User: The target is a bacterial glutathione peroxidase: MPLPDLTLQRLDGTPYPLTQLAGKVVLVVNVASRCGFTPQYEGLETLYRELGPKGLVILGFPCNQFGQQEPGDADEIARFCSLDYPVTFPIMAKCDVNGEHAHPFYQWLKQQKPGFLGLENVKWNFTKFLIDRDGNVVERFAPQAKPESLAEQIREML

The starting nanobody, numbered sequentially like the target, is: EVQLVESGGRLVRTGGSLRLSCAASGFTFSIFEMGWFRQAPGKEREVVAAIDVSGGTTTHASFVKGRFTISRDNAKNTVYLQMNSLKPEDTAVYYCAATSPDEDTSSEDGAYWGQGTQVTVSS

The two are predicted to dock like this:
Amino acid sequence: MPLPDLTLQRLDGTPYPLTQLAGKVVLVVNVASRCGFTPQYEGLETLYRELGPKGLVILGFPCNQFGQQEPGDADEIARFCSLDYPVTFPIMAKCDVNGEHAHPFYQWLKQQKPGFLGLENVKWNFTKFLIDRDGNVVERFAPQAKPESLAEQIREML
Amino acid sequence: EVQLVESGGRLVRTGGSLRLSCAASGFTFSIFEMGWFRQAPGKEREVVAAIDVSGGTTTHASFVKGRFTISRDNAKNTVYLQMNSLKPEDTAVYYCAATSPDEDTSSEDGAYWGQGTQVTVSS
């Protein structure tokens, strides 16, 4: 299934057209700087450094909808992602993932891969969606699924 | 000990109605999402319907849409499936399932299951 015709906004305001993801394996994660799962930034960066050259893209979407754990503006988030957890994978502008103002990309992700019971809404920080090279959303992972535990499945898709 | 106990499955005629119940114990029912699955002979288990913690959001599989309705009563720790306009292809074992919203996954990891109740729809 093809990716939707969307252009994302990076944290610094510059555009990121989804056409840049053509042929890539994509891991999409809603992130927060004040969550118990925030140390997963380290595992995400490790995964990206190893598998990025082989075709993995990781997209981080800061989101304040779960426990209000991402309250900062773009500058605060940028400092966090460069100083506290230095990451090189793309970080997008802060957005909603649920509700009337949910980002269209997340509306598409949720529809493509609902939770186990078929309910769509994202339920916590560090929920992960995995997209294959053909643009199919193949799995949705709970926050408890550490980035390093996904490595073998991602290697098989590259 | 977590327990989910389905009841209400029986033999009914085509066009009939049936209500299934699933009584839950051993966990805080009001913070779990609930669902119904079914497994017909020789087929894989498939989701039928699901309901969020408050009962405000439900989903139904396309093959039962308009005929089946999921609901819950948090005071009684019970989830229901109202089955109307039953067809022979609805014949299956129906299973109740529970999962925490904090385990936001597409797999059944961490889900709790009941033992099932048999529904048989005759011509």
């Amino acid at each position: 299934m093809p990716l939707p015709d969307l252009t994302l906004q990076r944290l610094d305001g510059t555009p990121y057209p989804l056409t840049q993801l053509a042929g890539k394996v994509v891991l999409v994660v809603n992130v927060a700087s004040r969550c118990g799962f925030t140390p997963q930034y380290e595992g995400l960066e490790t995964l990206y450094r190893e598998l990025g050259p082989k075709g993995l893209v990781i997209l981080g979407f800061p989101c304040n909808q779960f426990g209000q754990q991402e309250p900062g503006d773009a500058d605060e988030i940028a400092r966090f992602c460069s100083l506290d957890y230095p990451v090189t994978f793309p970080i997008m502008a802060k957005c909603d993932v649920n509700g009337e103002h949910a980002h269209p990309f997340y509306q598409w992700l949720k529809q493509q891969k609902p939770g186990f019971l078929g309910l769509e809404n994202v339920k916590w920080n560090f929920t992960k969606f995995l997209i294959d090279r053909d643009g199919n959303v193949v799995e949705r992972f709970a926050p408890q699924a550490k980035p390093e535990s996904l490595a073998e499945q991602i290697r098989e898709m590259l | 000990e977590v327990q989910l106990v389905e009841s209400g499955g029986r033999l009914v005629r085509t066009g009939g109605s049936l209500r299934l119940s699933c009584a839950a114990s051993g966990f805080t029912f009001s913070i779990f999402e609930m669902g119904w699955f079914r497994q017909a002979p020789g087929k894989e288990r498939e989701v039928v319907a699901a309901i969020d913690v408050s009962g405000g959001t439900t989903t139904h599989a396309s093959f039962v849409k308009g005929r089946f309705t999921i609901s819950r009563d948090n005071a009684k720790n019970t989830v229901y499936l109202q089955m109307n306009s039953l067809k022979p292809e609805d014949t299956a074992v129906y299973y109740c399932a529970a999962t925490s919203p904090d385990e936001d996954t597409s797999s059944e990891d961490g889900a709790y299951w009941g033992q099932g109740t048999q529904v048989t729809v005759s011509s």

Model: Every structure and binding outcome discussed here is computed, not measured.

User: The first step puts methionine in place of the binder's Ile51 in CDR2 and leucine in place of Ser107 in CDR3. Ile51 grazes target Leu119, and Ser107 grazes target Phe116 and Glu139. Is this likely to strengthen binding?

Model: No, it probably weakens it. The variant has no reliable predicted pose, and such faint original contacts do not explain why. Neither change is kept.

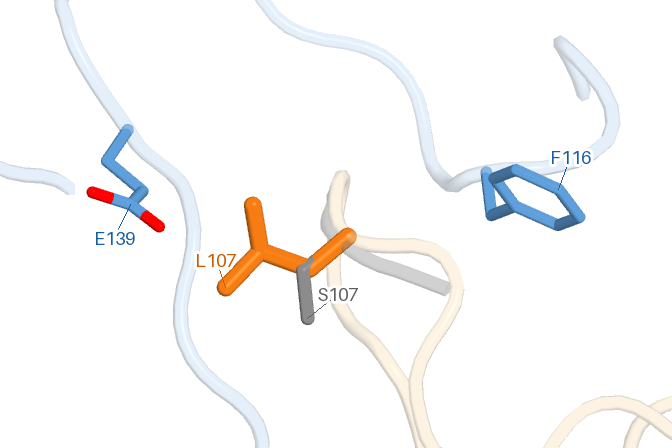
Leucine (orange) in place of Ser107 (gray), with target Phe116 and Glu139 in blue. Throughout, dashed lines are the polar contacts of just the one model drawn; some don't hold up in repeat predictions, and the text doesn't count them.

User: Binder Glu108 in CDR3 rests against target Phe116. With leucine in its place, does the variant bind more tightly than the starting design?

Model: No, it is predicted to bind far less tightly, so glutamate stays. No dependable pose emerges. Leucine generally suits an aromatic neighbour, so the loop may need the glutamate's charge or shape.

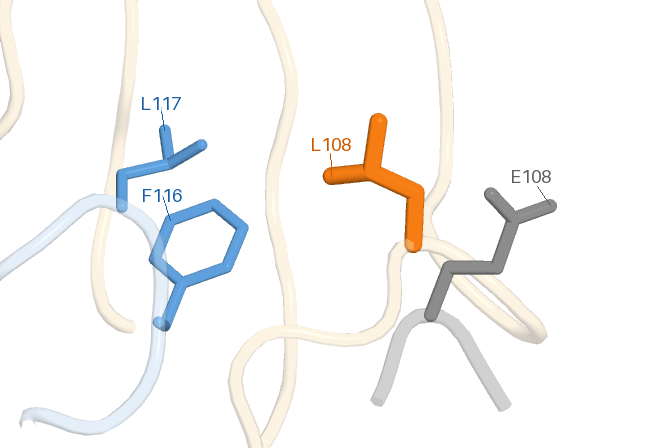
Leucine in place of Glu108, with target Phe116 and Leu117.

User: In CDR3, Asp104 forms salt bridges with target Lys123 and Arg140 and hydrogen bonds with Lys123, Thr127 and Ala142. Binder Thr105 hydrogen-bonds to the target backbone at Phe116 and Arg140. How is the favourability of binding affected by glutamate in place of Asp104 and tryptophan in place of Thr105?

Model: It goes down sharply in the prediction, and both changes are dropped. The binder cannot be placed with confidence. Larger side chains may disrupt this closely bonded stretch, though either could be responsible.

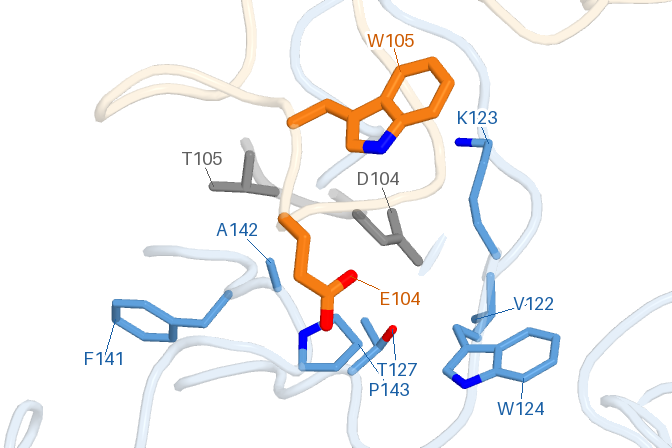
Glutamate in place of Asp104 and tryptophan in place of Thr105, laid onto the earlier pose, with target Lys123, Thr127 and Ala142.

User: Binder Thr99, also in CDR3, touches target Leu117. What is valine in its place likely to do to binding, together with serine in place of the backbone-bonded Thr105?

Model: Likely enhance it, and both changes carry forward. Val99 still touches target Leu117. Ser105 keeps the backbone bond to target Phe116 and trades the Arg140 bond for contact with Phe141. Valine may suit a nonpolar neighbour better, and serine may fit more easily, but their effects cannot be separated.

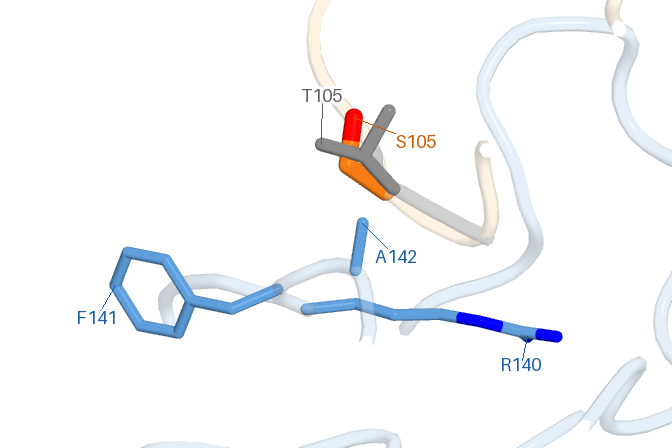
Serine in place of Thr105, with target Arg140, Phe141 and Ala142.

User: Take glutamine in place of CDR1's Met34, which brushes target Leu117, and tyrosine in place of Ser105, beside target Phe116 and Phe141. Is that a downgrade from the best design so far?

Model: Yes, a large predicted downgrade, so it is set aside. Gln34 stays peripheral. Tyr105 keeps the Phe116 bond but touches target Ala142 instead of Phe141, while binder Asp104 loses its hydrogen bonds to target Lys123 and Thr127. The ring may displace the loop, or glutamine may disturb a position that usually faces the nanobody's core.

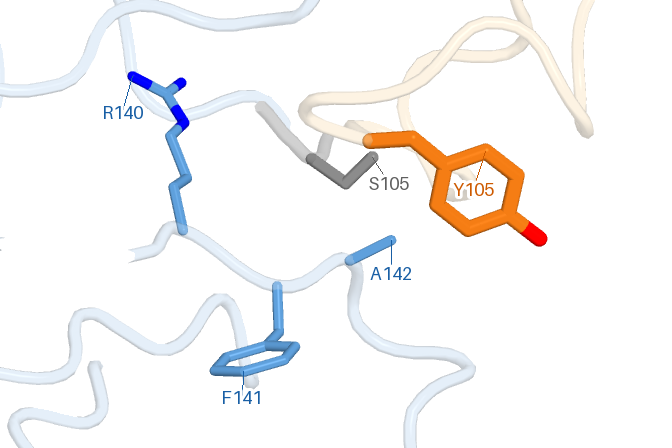
Tyrosine in place of Ser105, with target Arg140, Phe141 and Ala142.

User: Glu33 in CDR1 touches target Leu119 and forms a salt bridge with Lys123. Is isoleucine in place of Glu33 deleterious to binding?

Model: Yes, it is predicted to be severely deleterious and is not kept. There is no trustworthy pose to inspect, but isoleucine cannot pair with the lysine's positive charge, which is a plausible cause.

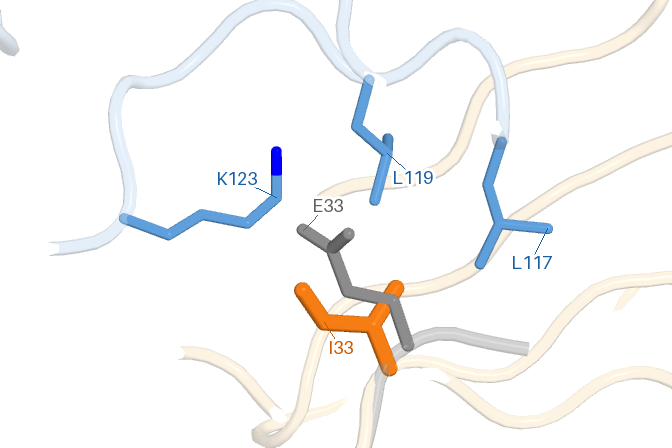
Isoleucine in place of Glu33, with target Leu117, Leu119 and Lys123.

User: Ala50 in CDR2 sits against target Leu117 and Leu119, and binder Ser105 against target Phe116 and Phe141. Are valine in place of Ala50 and threonine in place of Ser105 likely to strengthen binding?

Model: No, they probably weaken it greatly, and neither stays. The pose becomes uncertain. Since the starting design accommodates threonine at 105, crowding of the target's leucines by valine is the stronger suspect, although that change is not tested alone.

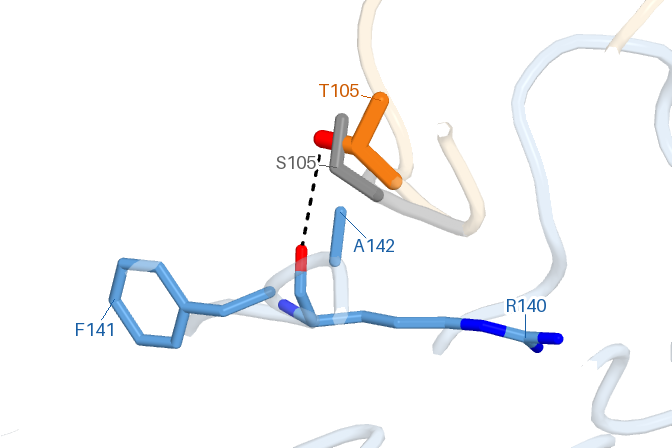
Threonine in place of Ser105, with target Arg140, Phe141 and Ala142.

User: Asp102 in CDR3 hydrogen-bonds through its backbone to target Gln144. With leucine in its place, does the variant bind more tightly than the best design so far?

Model: Yes, more tightly by prediction, and the change is kept. Leu102 has a backbone bond to Gln144 and lies against the target's Phe37 and Trp124. Covering those aromatic rings seems to outweigh the loss of binder Asp104's hydrogen bonds to target Lys123 and Thr127.

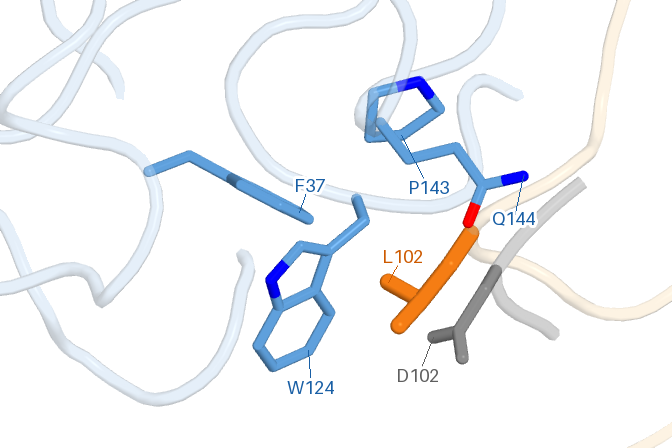
Leucine in place of Asp102, with target Phe37, Trp124 and Gln144.

User: How is the favourability of binding affected by aspartate in place of Glu33, the binder's partner for target Leu119 and Lys123?

Model: It is computed to go up, so aspartate carries forward. Asp33 keeps both contacts, including the salt bridge, while binder Asp104 loses its own bridge to Lys123. Alongside the isoleucine result, this suggests that the negative charge matters. The contacts do not show why the shorter acid does better.

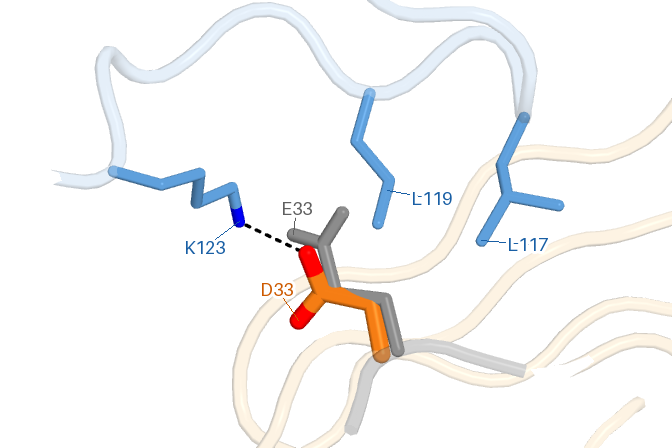
Aspartate in place of Glu33, with target Leu117, Leu119 and Lys123.

User: Ser106 in CDR3 touches target Lys113 and hydrogen-bonds to the backbone of Arg140. What is asparagine in place of Ser106 likely to do to binding?

Model: Likely nothing much, so serine stays. Asn106 preserves those interactions and adds a hydrogen bond to target Glu139. That bond may only repay the cost of taking the polar groups out of water.

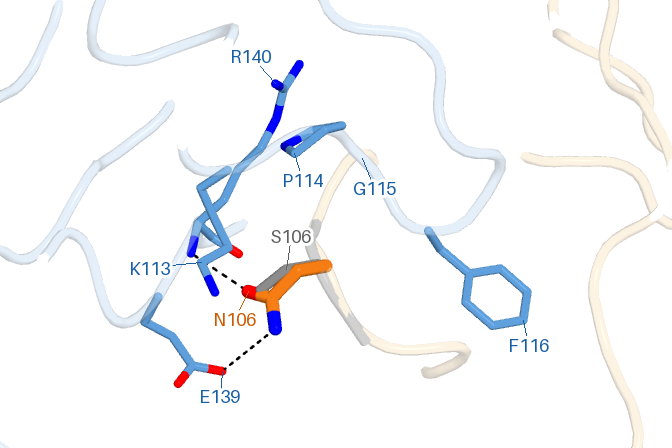
Asparagine in place of Ser106, with target Lys113, Glu139 and Arg140.

User: Asp52 in CDR2 skims target Leu119 and Lys123, while binder Ser105 now meets target Phe116, Phe141 and Ala142. Is glutamate in place of Asp52, with leucine in place of Ser105, a downgrade?

Model: Yes, a steep predicted downgrade, and both are discarded. Glu52 gains a salt bridge to target Lys123 and a hydrogen bond to Asn121. Leu105, however, leaves target Phe141 and Ala142 for Gly115, and binder Leu102 loses its bond to target Gln144. Bulk at 105 may unsettle CDR3 more than the new bonds can offset.

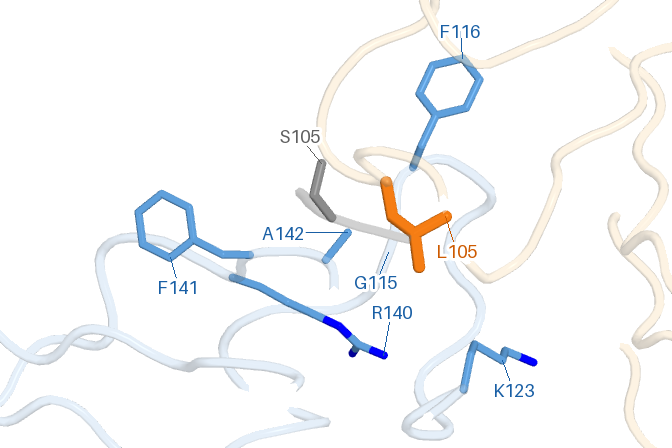
Leucine in place of Ser105, with target Gly115, Phe116, Phe141 and Ala142.

User: Is phenylalanine in place of Ser106, which sits by target Lys113 and bonds to Arg140, deleterious to binding?

Model: Yes, strongly so in the prediction, and serine remains. The ring touches target Pro114, Gly115, Arg140 and Phe141, but the Arg140 hydrogen bonds vanish, and binder Ser105 loses contact with target Phe141 and Ala142. Asparagine keeps those bonds and is tolerated, so they probably matter more than added surface.

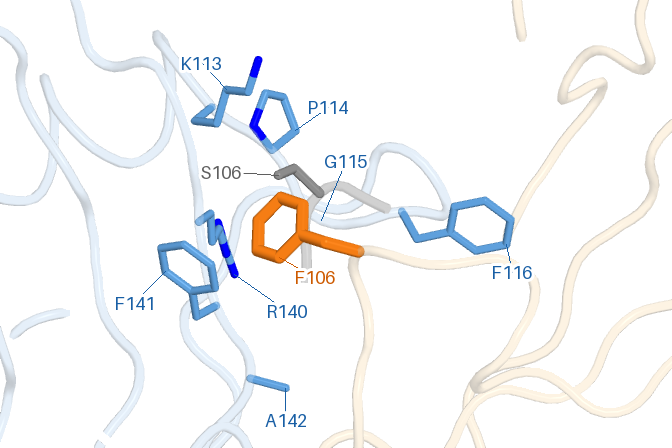
Phenylalanine in place of Ser106, with target Pro114, Gly115, Arg140 and Phe141.

User: Binder Met34 only just reaches target Leu117, as binder Asp52 does target Leu119 and Lys123. Are tryptophan in place of Met34 and phenylalanine in place of Asp52 likely to strengthen binding?

Model: No, they probably weaken it a great deal, so neither is adopted. No convincing complex is predicted. Tryptophan might strain the nanobody's core, and phenylalanine removes an acid near the target's lysine, but the cause is unresolved.

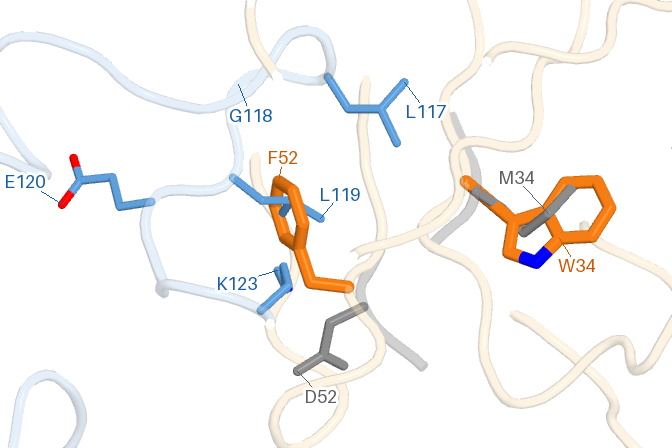
Tryptophan in place of Met34 and phenylalanine in place of Asp52, laid onto the earlier pose, with target Leu117, Leu119 and Lys123.

User: Binder Leu102 contacts target Phe37, Trp124 and Gln144, and binder Ser106 contacts target Lys113 and Arg140. With lysine in place of each, does the variant bind more tightly than the best design so far?

Model: No, it is expected to bind far less tightly and is dropped. Lys102 still meets the aromatic rings but loses the Gln144 bond. Lys106 loses the Arg140 bonds and lies close to target Lys113, and binder Asp104's salt bridge to target Arg140 disappears. Repulsion from this positively charged patch probably contributes.

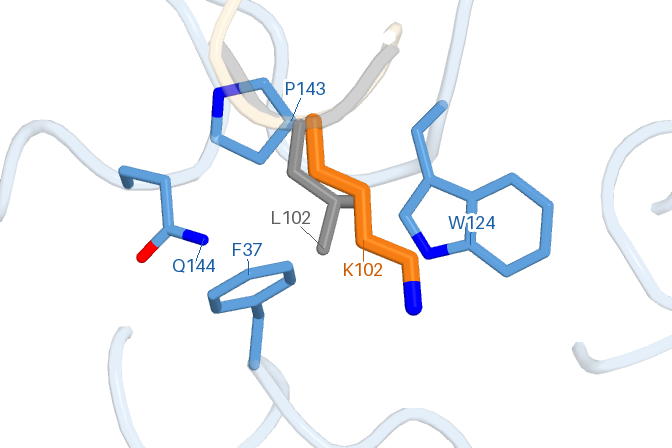
Lysine in place of Leu102, with target Phe37, Trp124 and Gln144.

User: Binder Val99 rests on target Leu117. How is the favourability of binding affected by tryptophan in place of Val99?

Model: It is predicted to fall a long way, so valine stays. Trp99 reaches both Phe116 and Leu117 of the target, and other contacts form nearby. Yet binder Asp104 loses its bridge to target Arg140, and binder Ser105 its backbone bond to target Phe116. The large ring appears to lever CDR3 out of position.

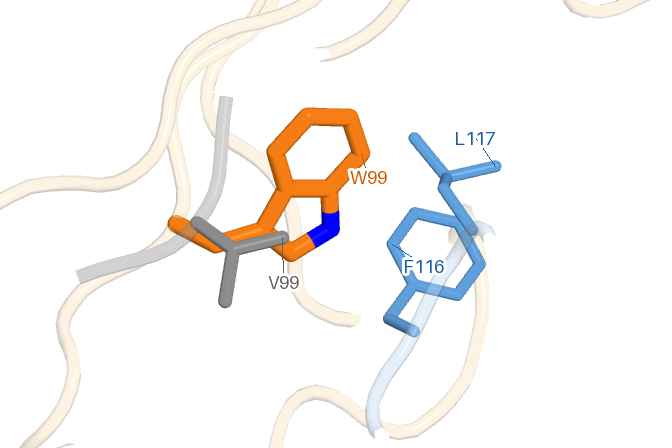
Tryptophan in place of Val99, with target Phe116 and Leu117.

User: In CDR3, Pro101 touches target Lys123, and Glu103 lightly brushes target Ala142 and Gln144. Is isoleucine in place of Pro101, with serine in place of Glu103, deleterious to binding?

Model: No, the pair is predicted to be advantageous and is kept. Ile101 touches target Trp124 as well as Lys123, Ser103 stays marginal, and binder Asp104 regains a backbone bond to target Ala142. The added nonpolar contact or a freer backbone may help, though neither change can be credited alone.

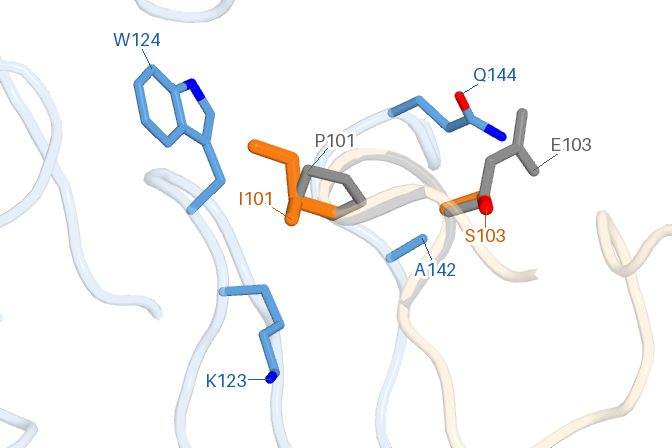
Isoleucine in place of Pro101 and serine in place of Glu103, with target Lys123, Trp124, Ala142 and Gln144.

User: Which design is best overall?

Model: The one carrying Asp33, Val99, Ile101, Leu102, Ser103 and Ser105. It has a confidently modelled interface and is predicted to bind far better than the start. Its sequence is: EVQLVESGGRLVRTGGSLRLSCAASGFTFSIFDMGWFRQAPGKEREVVAAIDVSGGTTTHASFVKGRFTISRDNAKNTVYLQMNSLKPEDTAVYYCAAVSILSDSSSEDGAYWGQGTQVTVSS

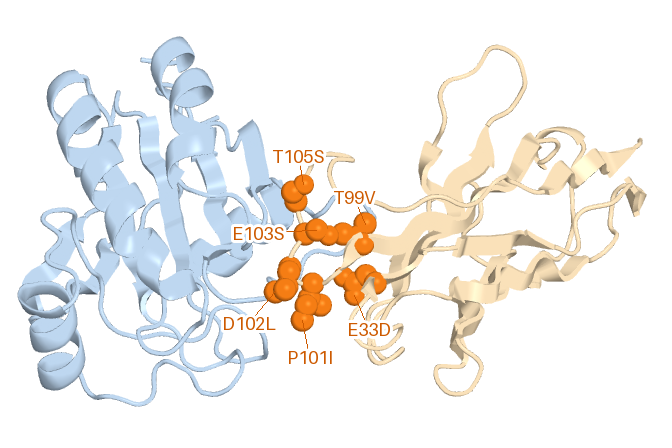
The whole final complex, with the target pale blue, the binder pale orange and the changed side chains as orange spheres.

User: What does this target want from a binder?

Model: The predictions favour a close fit around target Phe116, Leu117 and Leu119, supplied by the binder's framework Phe37 and Trp113, compact Ala50, Val99 and Ala111, and Glu108. They also favour aliphatic side chains at binder positions 101 and 102, against target Trp124 and, for 102, target Phe37.

Acids at binder positions 33 and 104 pair with target Lys123 and Arg140 respectively. Small polar residues at 105 and 106 suit backbone bonding to target Phe116 and Arg140.

The predictions disfavour bulk at 99 and 106, and replacing the acid at 33 or 108 with a nonpolar residue. Paired changes also argue, less directly, against larger residues at 50 and 105 and positive charge near target Lys113. New contacts tend not to help when they cost CDR3 its backbone bonds to Phe116, Arg140 or Gln144.